A minibinder against a C-type lectin domain-containing protein from Meganyctiphanes norvegica

The starting design was a 78-residue minibinder that laid its first helix across a helical stretch of the target and the neighboring loops, with its second helix alongside. All structures and outcomes here were computed rather than measured, and real binding may differ.

Target sequence, possibly one domain of the protein: MWLLHITLLVSIGLANCECPGENVFEEIAGTCYYFSSDRDETADWQGARTICQDMGSLLGMKVDLSELGAEASCMSDGLLMERIAEKGKLYTWLGGTDSSNEGTWHWASSGRSLSIMDSRWLLGDPNGDQKENCLNAVVIGSYHRSYLNDFTCGSVDYFVCQIL

Starting binder sequence: SDDDFDFDEYTSIDDLLPAFLDYSKKIQKLKRRAEAALAADPGSAEAAEALAEYLRKEKNKNRQLERIQNGEFPNLQQ

Backbone model:
Amino acid sequence: MWLLHITLLVSIGLANCECPGENVFEEIAGTCYYFSSDRDETADWQGARTICQDMGSLLGMKVDLSELGAEASCMSDGLLMERIAEKGKLYTWLGGTDSSNEGTWHWASSGRSLSIMDSRWLLGDPNGDQKENCLNAVVIGSYHRSYLNDFTCGSVDYFVCQIL
Amino acid sequence: SDDDFDFDEYTSIDDLLPAFLDYSKKIQKLKRRAEAALAADPGSAEAAEALAEYLRKEKNKNRQLERIQNGEFPNLQQ
């Protein structure tokens, strides 16, 4: 009886993805995210990645700049992109890059490919500029939506970390 | 020093995590300041001082994280 109740409560808590740190990570569809926009903090792409990874090292978890799943398979990705737009910042770093192989995008943490044909790219992006090797989300206010955009890695943006 | 981060000062993850996050962000701002100073004048005393401050704080951060790896956890309860 008691062990079943403890196991159920732990399982329910894990299934509900209780996020560490009150008011730091926000849960979206079972995944925990940190939005630096909530604290008005910016960094360049590598700095943002390091901040995410530092939190992971503290927590004993894998934390990095957010990545998206395959376009057809992940409803939570749409909710993340919508939540980014709701924060109202023009640019927000994500975990994508083509620095190691220009024109071939991947998620830096997982190594998974990000297709240039992904429908979440802003129309006309990625435009193949060799100086824009890092991925952000750009907000189109008239649509209340965010889209994938290639951007200069040394620029400072808001950013989103994900517990992976 | 006054600016050094110390996990032992915290008994709750709800306090530790935002404080450590702020420290990590401060370090990245120091890094960018040092890089800008080096780009402007690599031999300047200002660049050397900025770089030294960044490296000192990063070293303190890494020492605290190593304590976690060595089983010296902050006094945190689940």
């Amino acid at each position: 009886m008691w062990l079943l109740h403890i196991t159920l409560l732990v399982s329910i808590g894990l299934a509900n993805c209780e996020c560490p740190g009150e008011n730091v990570f926000e849960e979206i569809a079972g995944t925990c995210y940190y939005f630096s926009s909530d604290r008005d903090e910016t960094a360049d792409w590598q700095g943002a990645r390091t901040i995410c990874q530092d939190m992971g090292s503290l927590l004993g978890m894998k934390v990095d700049l957010s990545e998206l799943g395959a376009e057809a398979s992940c409803m939570s990705d749409g909710l993340l992109m919508e939540r980014i737009a709701e924060k109202g910042k023009l640019y927000t770093w994500l975990g994508g890059t083509d620095s190691s192989n220009e024109g071939t995008w991947h998620w830096a943490s997982s190594g998974r490919s990000l297709s240039i044909m992904d429908s979440r790219w802003l129309l006309g992006d990625p435009n193949g500029d060799q100086k824009e090797n890092c991925l952000n989300a750009v907000v189109i206010g008239s649509y209340h939506r965010s889209y994938l955009n290639d951007f200069t890695c040394g620029s400072v943006d808001y950013f989103v970390c994900q517990i992976l | 020093s006054d600016d050094d981060f110390d996990f032992d000062e915290y008994t709750s993850i709800d306090d530790l995590l935002p404080a450590f996050l702020d420290y990590s962000k401060k370090i990245q701002k120091l890094k960018r300041r040092a890089e800008a100073a080096l780009a402007a004048d690599p031999g300047s005393a200002e660049a050397a001082e900025a770089l030294a401050e960044y490296l000192r704080k990063e070293k303190n951060k890494n020492r605290q994280l190593e304590r976690i790896q060595n089983g010296e956890f902050p006094n945190l309860q689940q």

Binder residues F7, L16, F20, L65 and I68 gathered around target L58, while binder L17 and L21 covered a largely hydrophobic patch of target V24, F25, Y34 and M55. Target D54 took a hydrogen bond from binder S24 and a salt bridge from binder K61. Each candidate was made from, and compared with, the best design up to that point, called the parent.

In the candidate carrying I13N, L21H, Q28M and R32N, the binder's predicted hold on the target was far weaker. In the parent, I13 had touched target L59, L21 had met Y34 and M55, Q28 had lain along G47, T50 and I51, and R32 had reached V156. The candidate could not be placed reliably on the target. Making two hydrophobic contact residues polar may have been costly, but no single mutation could be blamed. The starting design remained the parent.

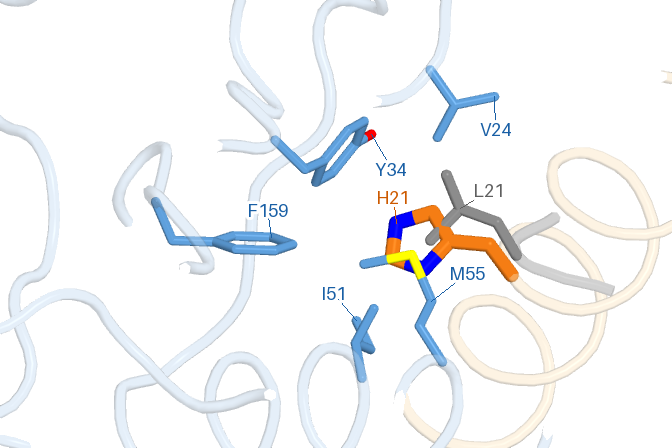
L21H, with the variant laid onto the parent's pose, near target V24, Y34, I51, M55 and F159; in the close-ups the old side chain is gray, the new one orange and the target's residues blue. Only one of the repeated predictions is pictured each time, with dashes for its possible hydrogen bonds; the text follows the consensus of the predictions, so the two can differ.

Together, D3E, D15E, S24L and L55Q were predicted to reduce binding sharply. No dependable bound structure emerged, and the set was dropped. Of these binder positions, only S24 had been in steady contact with the target, through D54. Leucine cannot form serine's side-chain hydrogen bond and needs more room, which made S24L a suspect, although this candidate did not isolate it.

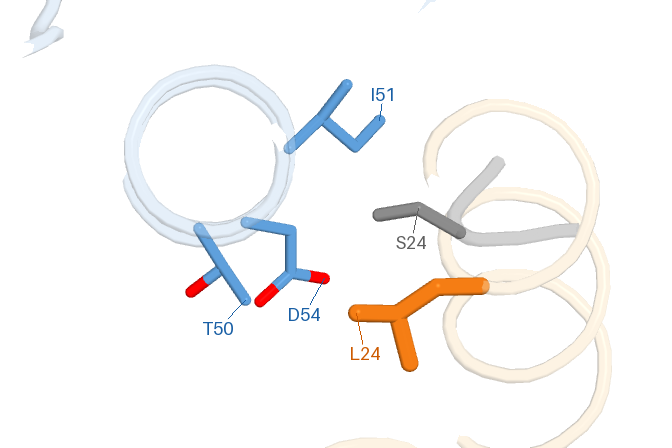
S24L, with the variant laid onto the parent's pose, near target T50, I51 and D54.

For F20L, the call from modeling was that binding went up. Phenylalanine had rested against target D54 and L58; leucine kept both and also reached M55. Elsewhere, binder K25 gained a hydrogen bond to the backbone of target R39, binder K31 formed a salt bridge with D44, and binder Q28 traded G47 for A43, while binder L65 lost touch with S57. The smaller, still hydrophobic side chain may have let the helix settle more favorably. This candidate became the parent.

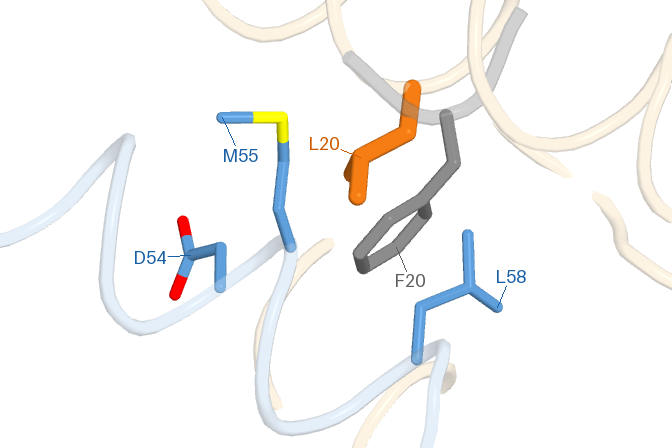
F20L beside target D54, M55 and L58.

Introduced into the binder, K25A gave a predicted affinity that was about conserved. Alanine still touched target E41 but gave up the hydrogen bond to the R39 backbone. The binder also lost its K31 salt bridge and L21's contact with R39, while S24 gained a hydrogen bond to target D54. These shifts may have offset one another, and the lysine appeared dispensable. The parent was kept.

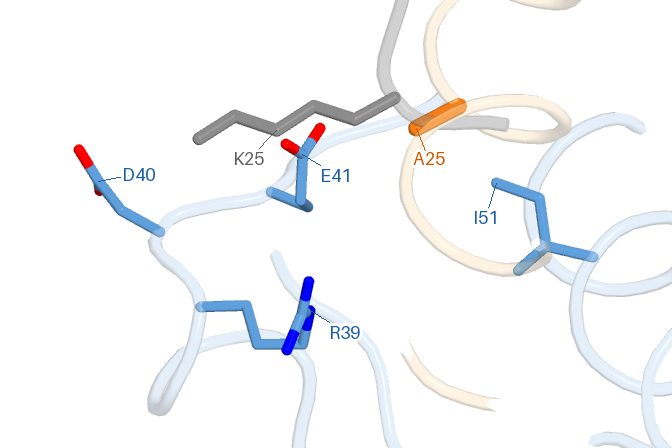
K25A near target R39, D40, E41 and I51.

Modeling suggested that, upon I68H, the binder gained affinity for the target. Isoleucine had simply leaned against target L58. Histidine preserved that contact and added a hydrogen bond to the backbone of the same residue. Backbone carbonyls near the end of a helix often lack partners, so a ring that can both pack and donate a hydrogen bond plausibly suited this spot. I68H was carried forward.

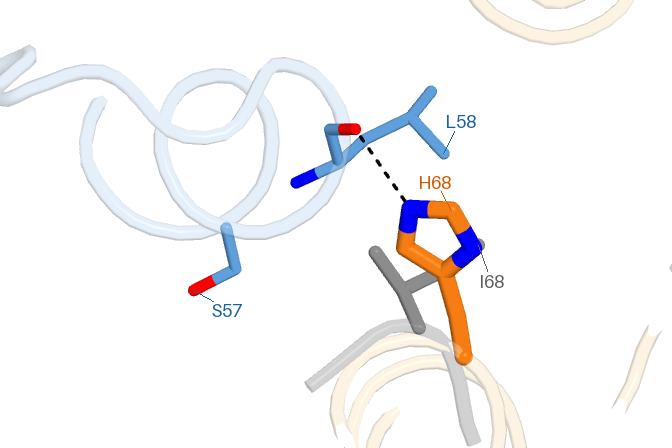
I68H beside target S57 and L58.

In the K57L variant, the binder's modeled hold on the target was essentially unchanged. Neither lysine nor leucine at this position in the second helix made lasting contact with the target, which probably explains why losing the charge mattered so little. The mutation was not retained.

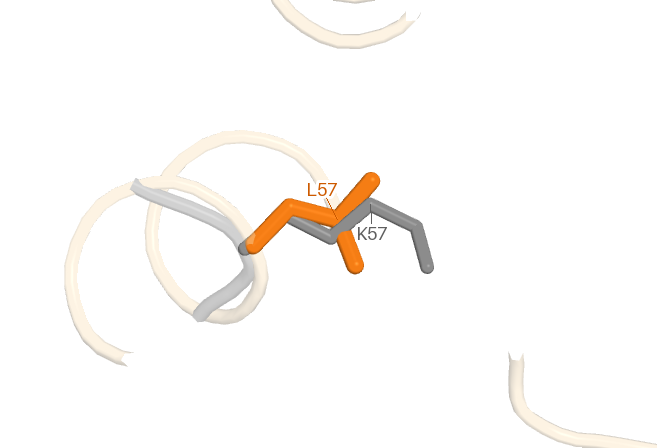
K57L, with no target residue close enough to be drawn.

D2E did not appreciably alter predicted binding. It lengthened an acidic side chain in the binder's N-terminal loop, and neither version engaged the target steadily. The parent stayed as it was.

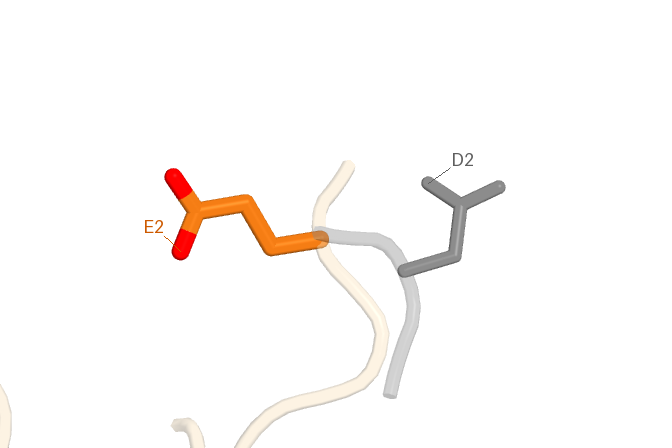
D2E, with no target residue close enough to be drawn.

The computed call for S24L on its own was that binding went far down. In this parent, the serine sat against target I51; with leucine there, the binder had no trustworthy docked position. Since even a hydrophobic neighbor did not make leucine acceptable, lack of room was a likely cause. The result also suggested that S24L could have been enough to spoil the earlier combination containing it. Serine stayed.

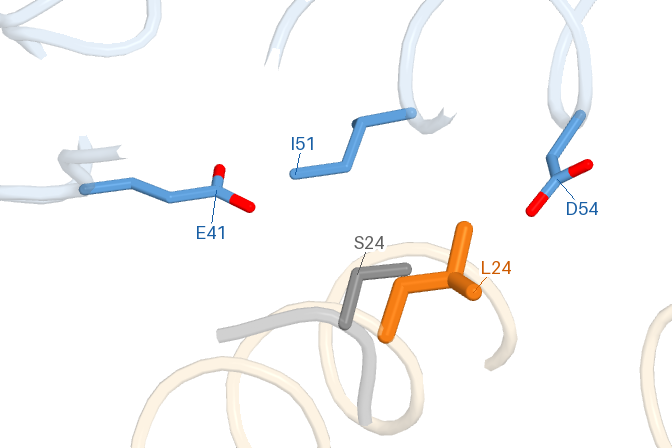
S24L near target E41, I51 and D54.

Introduced together, L21F, K61P, H68W and Q69E gave a predicted affinity that was severely compromised. In the parent, L21 had fitted against target Y34, R39 and M55, K61 had paired with D54, H68 had bonded to the L58 backbone, and Q69 had only grazed S57. The candidate's placement was too uncertain to read new contacts. Proline removes the positive charge and tends to break a helix, and the larger rings may have crowded their sites, but these effects could not be separated. None of the mutations was kept.

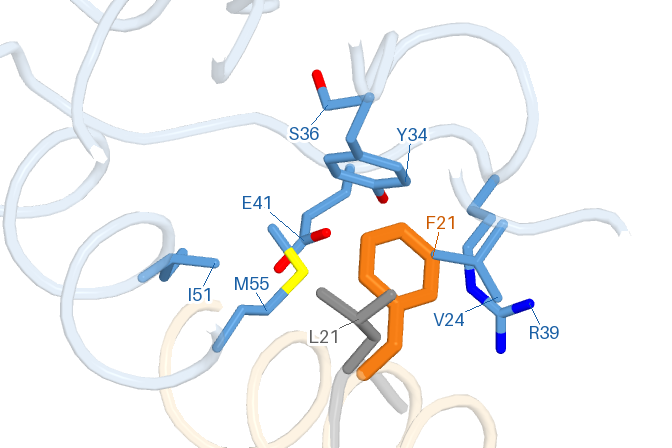
L21F, with the variant laid onto the parent's pose, near target V24, Y34, S36, R39, E41, I51 and M55.

Modeling suggested that, with F5I, R32Q, Q64E and F73Y, the binder gained affinity. Only position 32 touched the target consistently. Glutamine kept arginine's hydrogen bond to the backbone of target T42 and its contact with V156, but lost a further hydrogen bond to T42. Binder P18 also slipped away from target V24. These contacts did not explain the gain, and no mutation could be credited alone. The whole set entered the new parent.

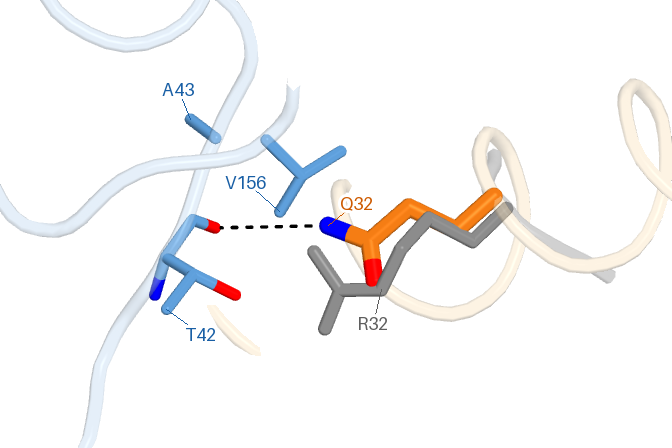
R32Q beside target T42, A43 and V156.

In the L17F variant, the binder's hold on the target was predicted to be weaker. Leucine had nestled among target V24, F25, M55 and L58. Phenylalanine touched all of these plus G21 and L59, but binder D14 now lay close to target E22, a pairing of like charges. The ring may have been too bulky to sit comfortably, despite its wider reach. Leucine was retained.

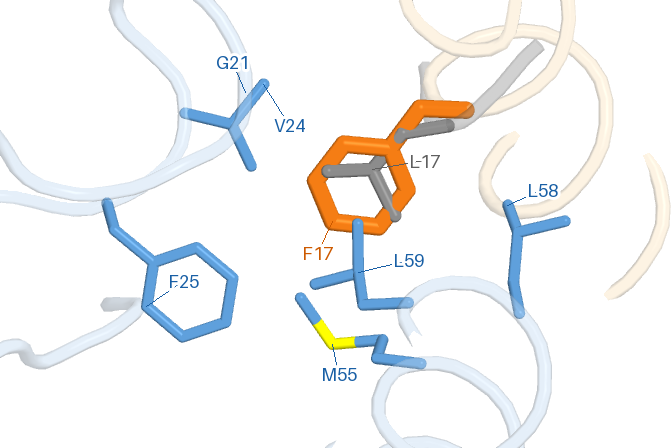
L17F among target G21, V24, F25, M55, L58 and L59.

K25Y left computed binding about where it was. Tyrosine exchanged the hydrogen bond to the target R39 backbone for one to Y34, kept E41, and reached I51 and F159. Binder K29 gained a salt bridge with E41, but binder P18 and Q32 lost their hydrogen bonds to R39 and T42. As with alanine, the interface seemed to rearrange without net benefit, and the parent was unchanged.

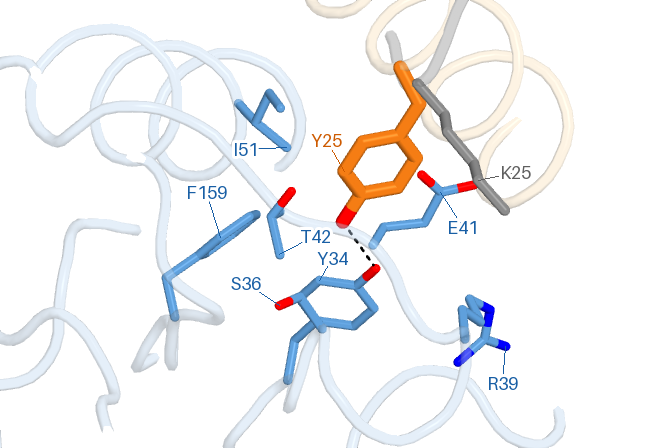
K25Y near target Y34, S36, R39, E41, T42, I51 and F159.

For L65Y, the predicted call was a steep drop in binding. Tyrosine maintained leucine's contacts with target D54, S57 and L58 and added a hydrogen bond to the D54 backbone. However, binder H68 lost both its hydrogen bond and its packing with target L58. The larger ring probably displaced its neighbor on the next helical turn, costing more than the new bond supplied. The mutation was discarded.

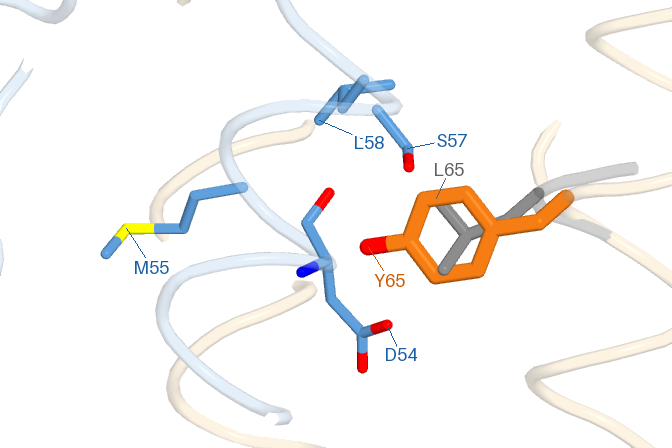
L65Y beside target D54, M55, S57 and L58.

Introduced into the binder, L17E gave an expected affinity that was badly compromised. The model no longer settled on a bound arrangement. Glutamate would have put a charge among target V24, F25, M55 and L58, with no obvious partner to make up for shedding water. Taken with L17F, this suggested that the site needed a hydrophobic side chain of moderate size, and L17 stayed.

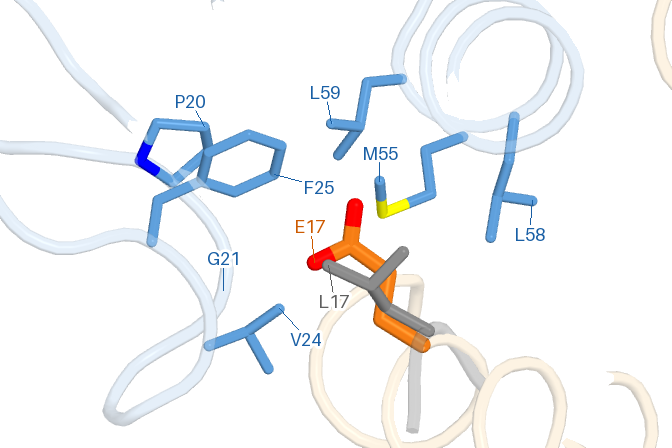
L17E, with the variant laid onto the parent's pose, near target P20, G21, V24, F25, M55, L58 and L59.

Modeling suggested that, upon F7L, the binder lost affinity for the target. Phenylalanine had reached from the N-terminal loop to target L58, whereas leucine made no stable contact. Binder P18 regained target V24, but binder D14 again approached the like-charged E22. The shorter side chain apparently could not complete the hydrophobic cover around L58, so F7 was kept.

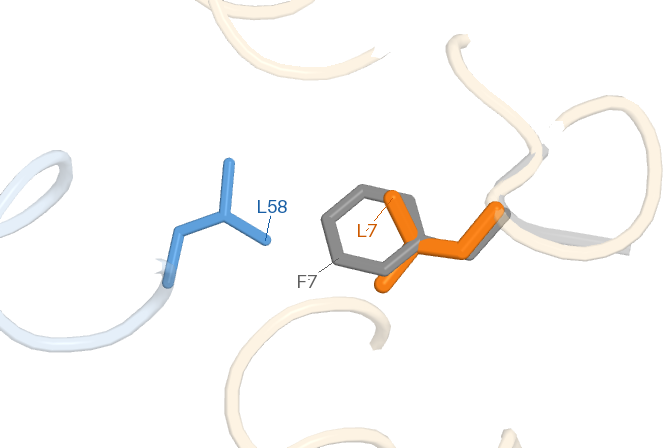
F7L near target L58.

In the K61N variant, the binder's predicted hold was much weaker. Lysine had lain against target D54 and formed a salt bridge with it; with asparagine, the complex could not be modeled with confidence. A short, neutral side chain cannot supply that charge pairing, which was probably important and had also been removed in the earlier candidate containing K61P. The parent stood.

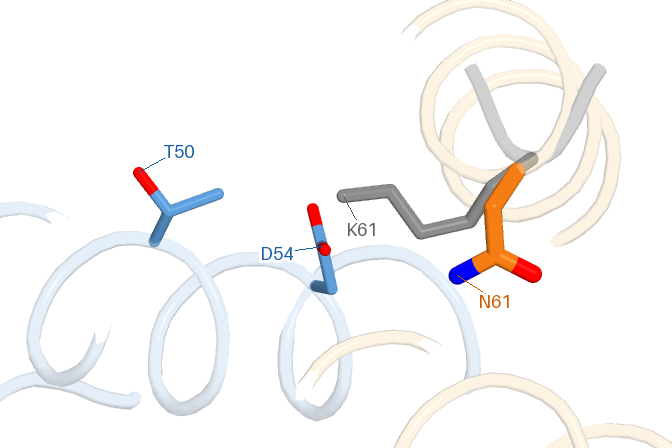
K61N, with the variant laid onto the parent's pose, near target T50 and D54.

P18Y reduced binding in the prediction. The backbone at P18 had been hydrogen-bonded to target R39, while tyrosine instead lay against V24 and R39. Binder I13 and D14 picked up contacts in the target's P20–G21 loop, as I13 and L17 lost target L58 and binder Q28 lost I51. The bulky ring seemed to shift the helix away from more useful contacts, and proline was retained.

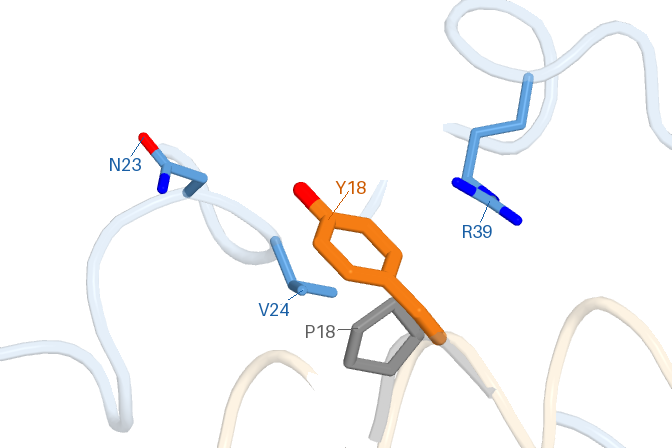
P18Y near target N23, V24 and R39.

The best design overall carried F5I, F20L, R32Q, Q64E, I68H and F73Y. It was predicted to bind far better than the starting design, and its interface was modeled with confidence.

Final binder sequence: SDDDIDFDEYTSIDDLLPALLDYSKKIQKLKQRAEAALAADPGSAEAAEALAEYLRKEKNKNRELERHQNGEYPNLQQ

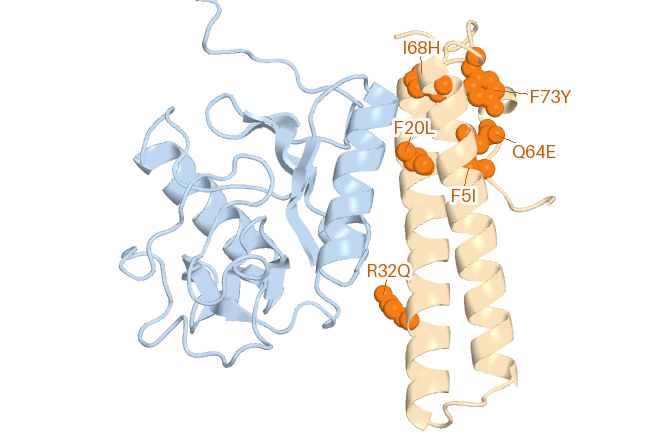
The whole final complex, with the target pale blue, the binder pale orange and the side chains that differ from the start as orange spheres.

The predictions favored a close hydrophobic fit around target L58, supplied by binder F7, I13, L16, L17, L20 and L65, with L17 and L21 covering the adjoining V24, F25, Y34 and M55 patch. Size mattered by position: phenylalanine was preferred to leucine at 7, but leucine was preferred to the aromatic residues tried at 17, 20 and 65. Position 21 was changed only in combinations, so its needs were less certain.

Around that core, the predictions favored lysine at binder 61 to pair with target D54, histidine at 68 to bond with the L58 backbone, a small serine at 24 and proline at 18. Binder D22, K31 and Q32 made polar contacts with target R39, D44 and T42, though their separate value was not established, and positions 2, 25 and 57 tolerated the changes tried. The changes to avoid were a charge at 17, loss of the lysine at 61, and extra bulk at 17, 18, 24 or 65, even when the larger side chain made new contacts of its own.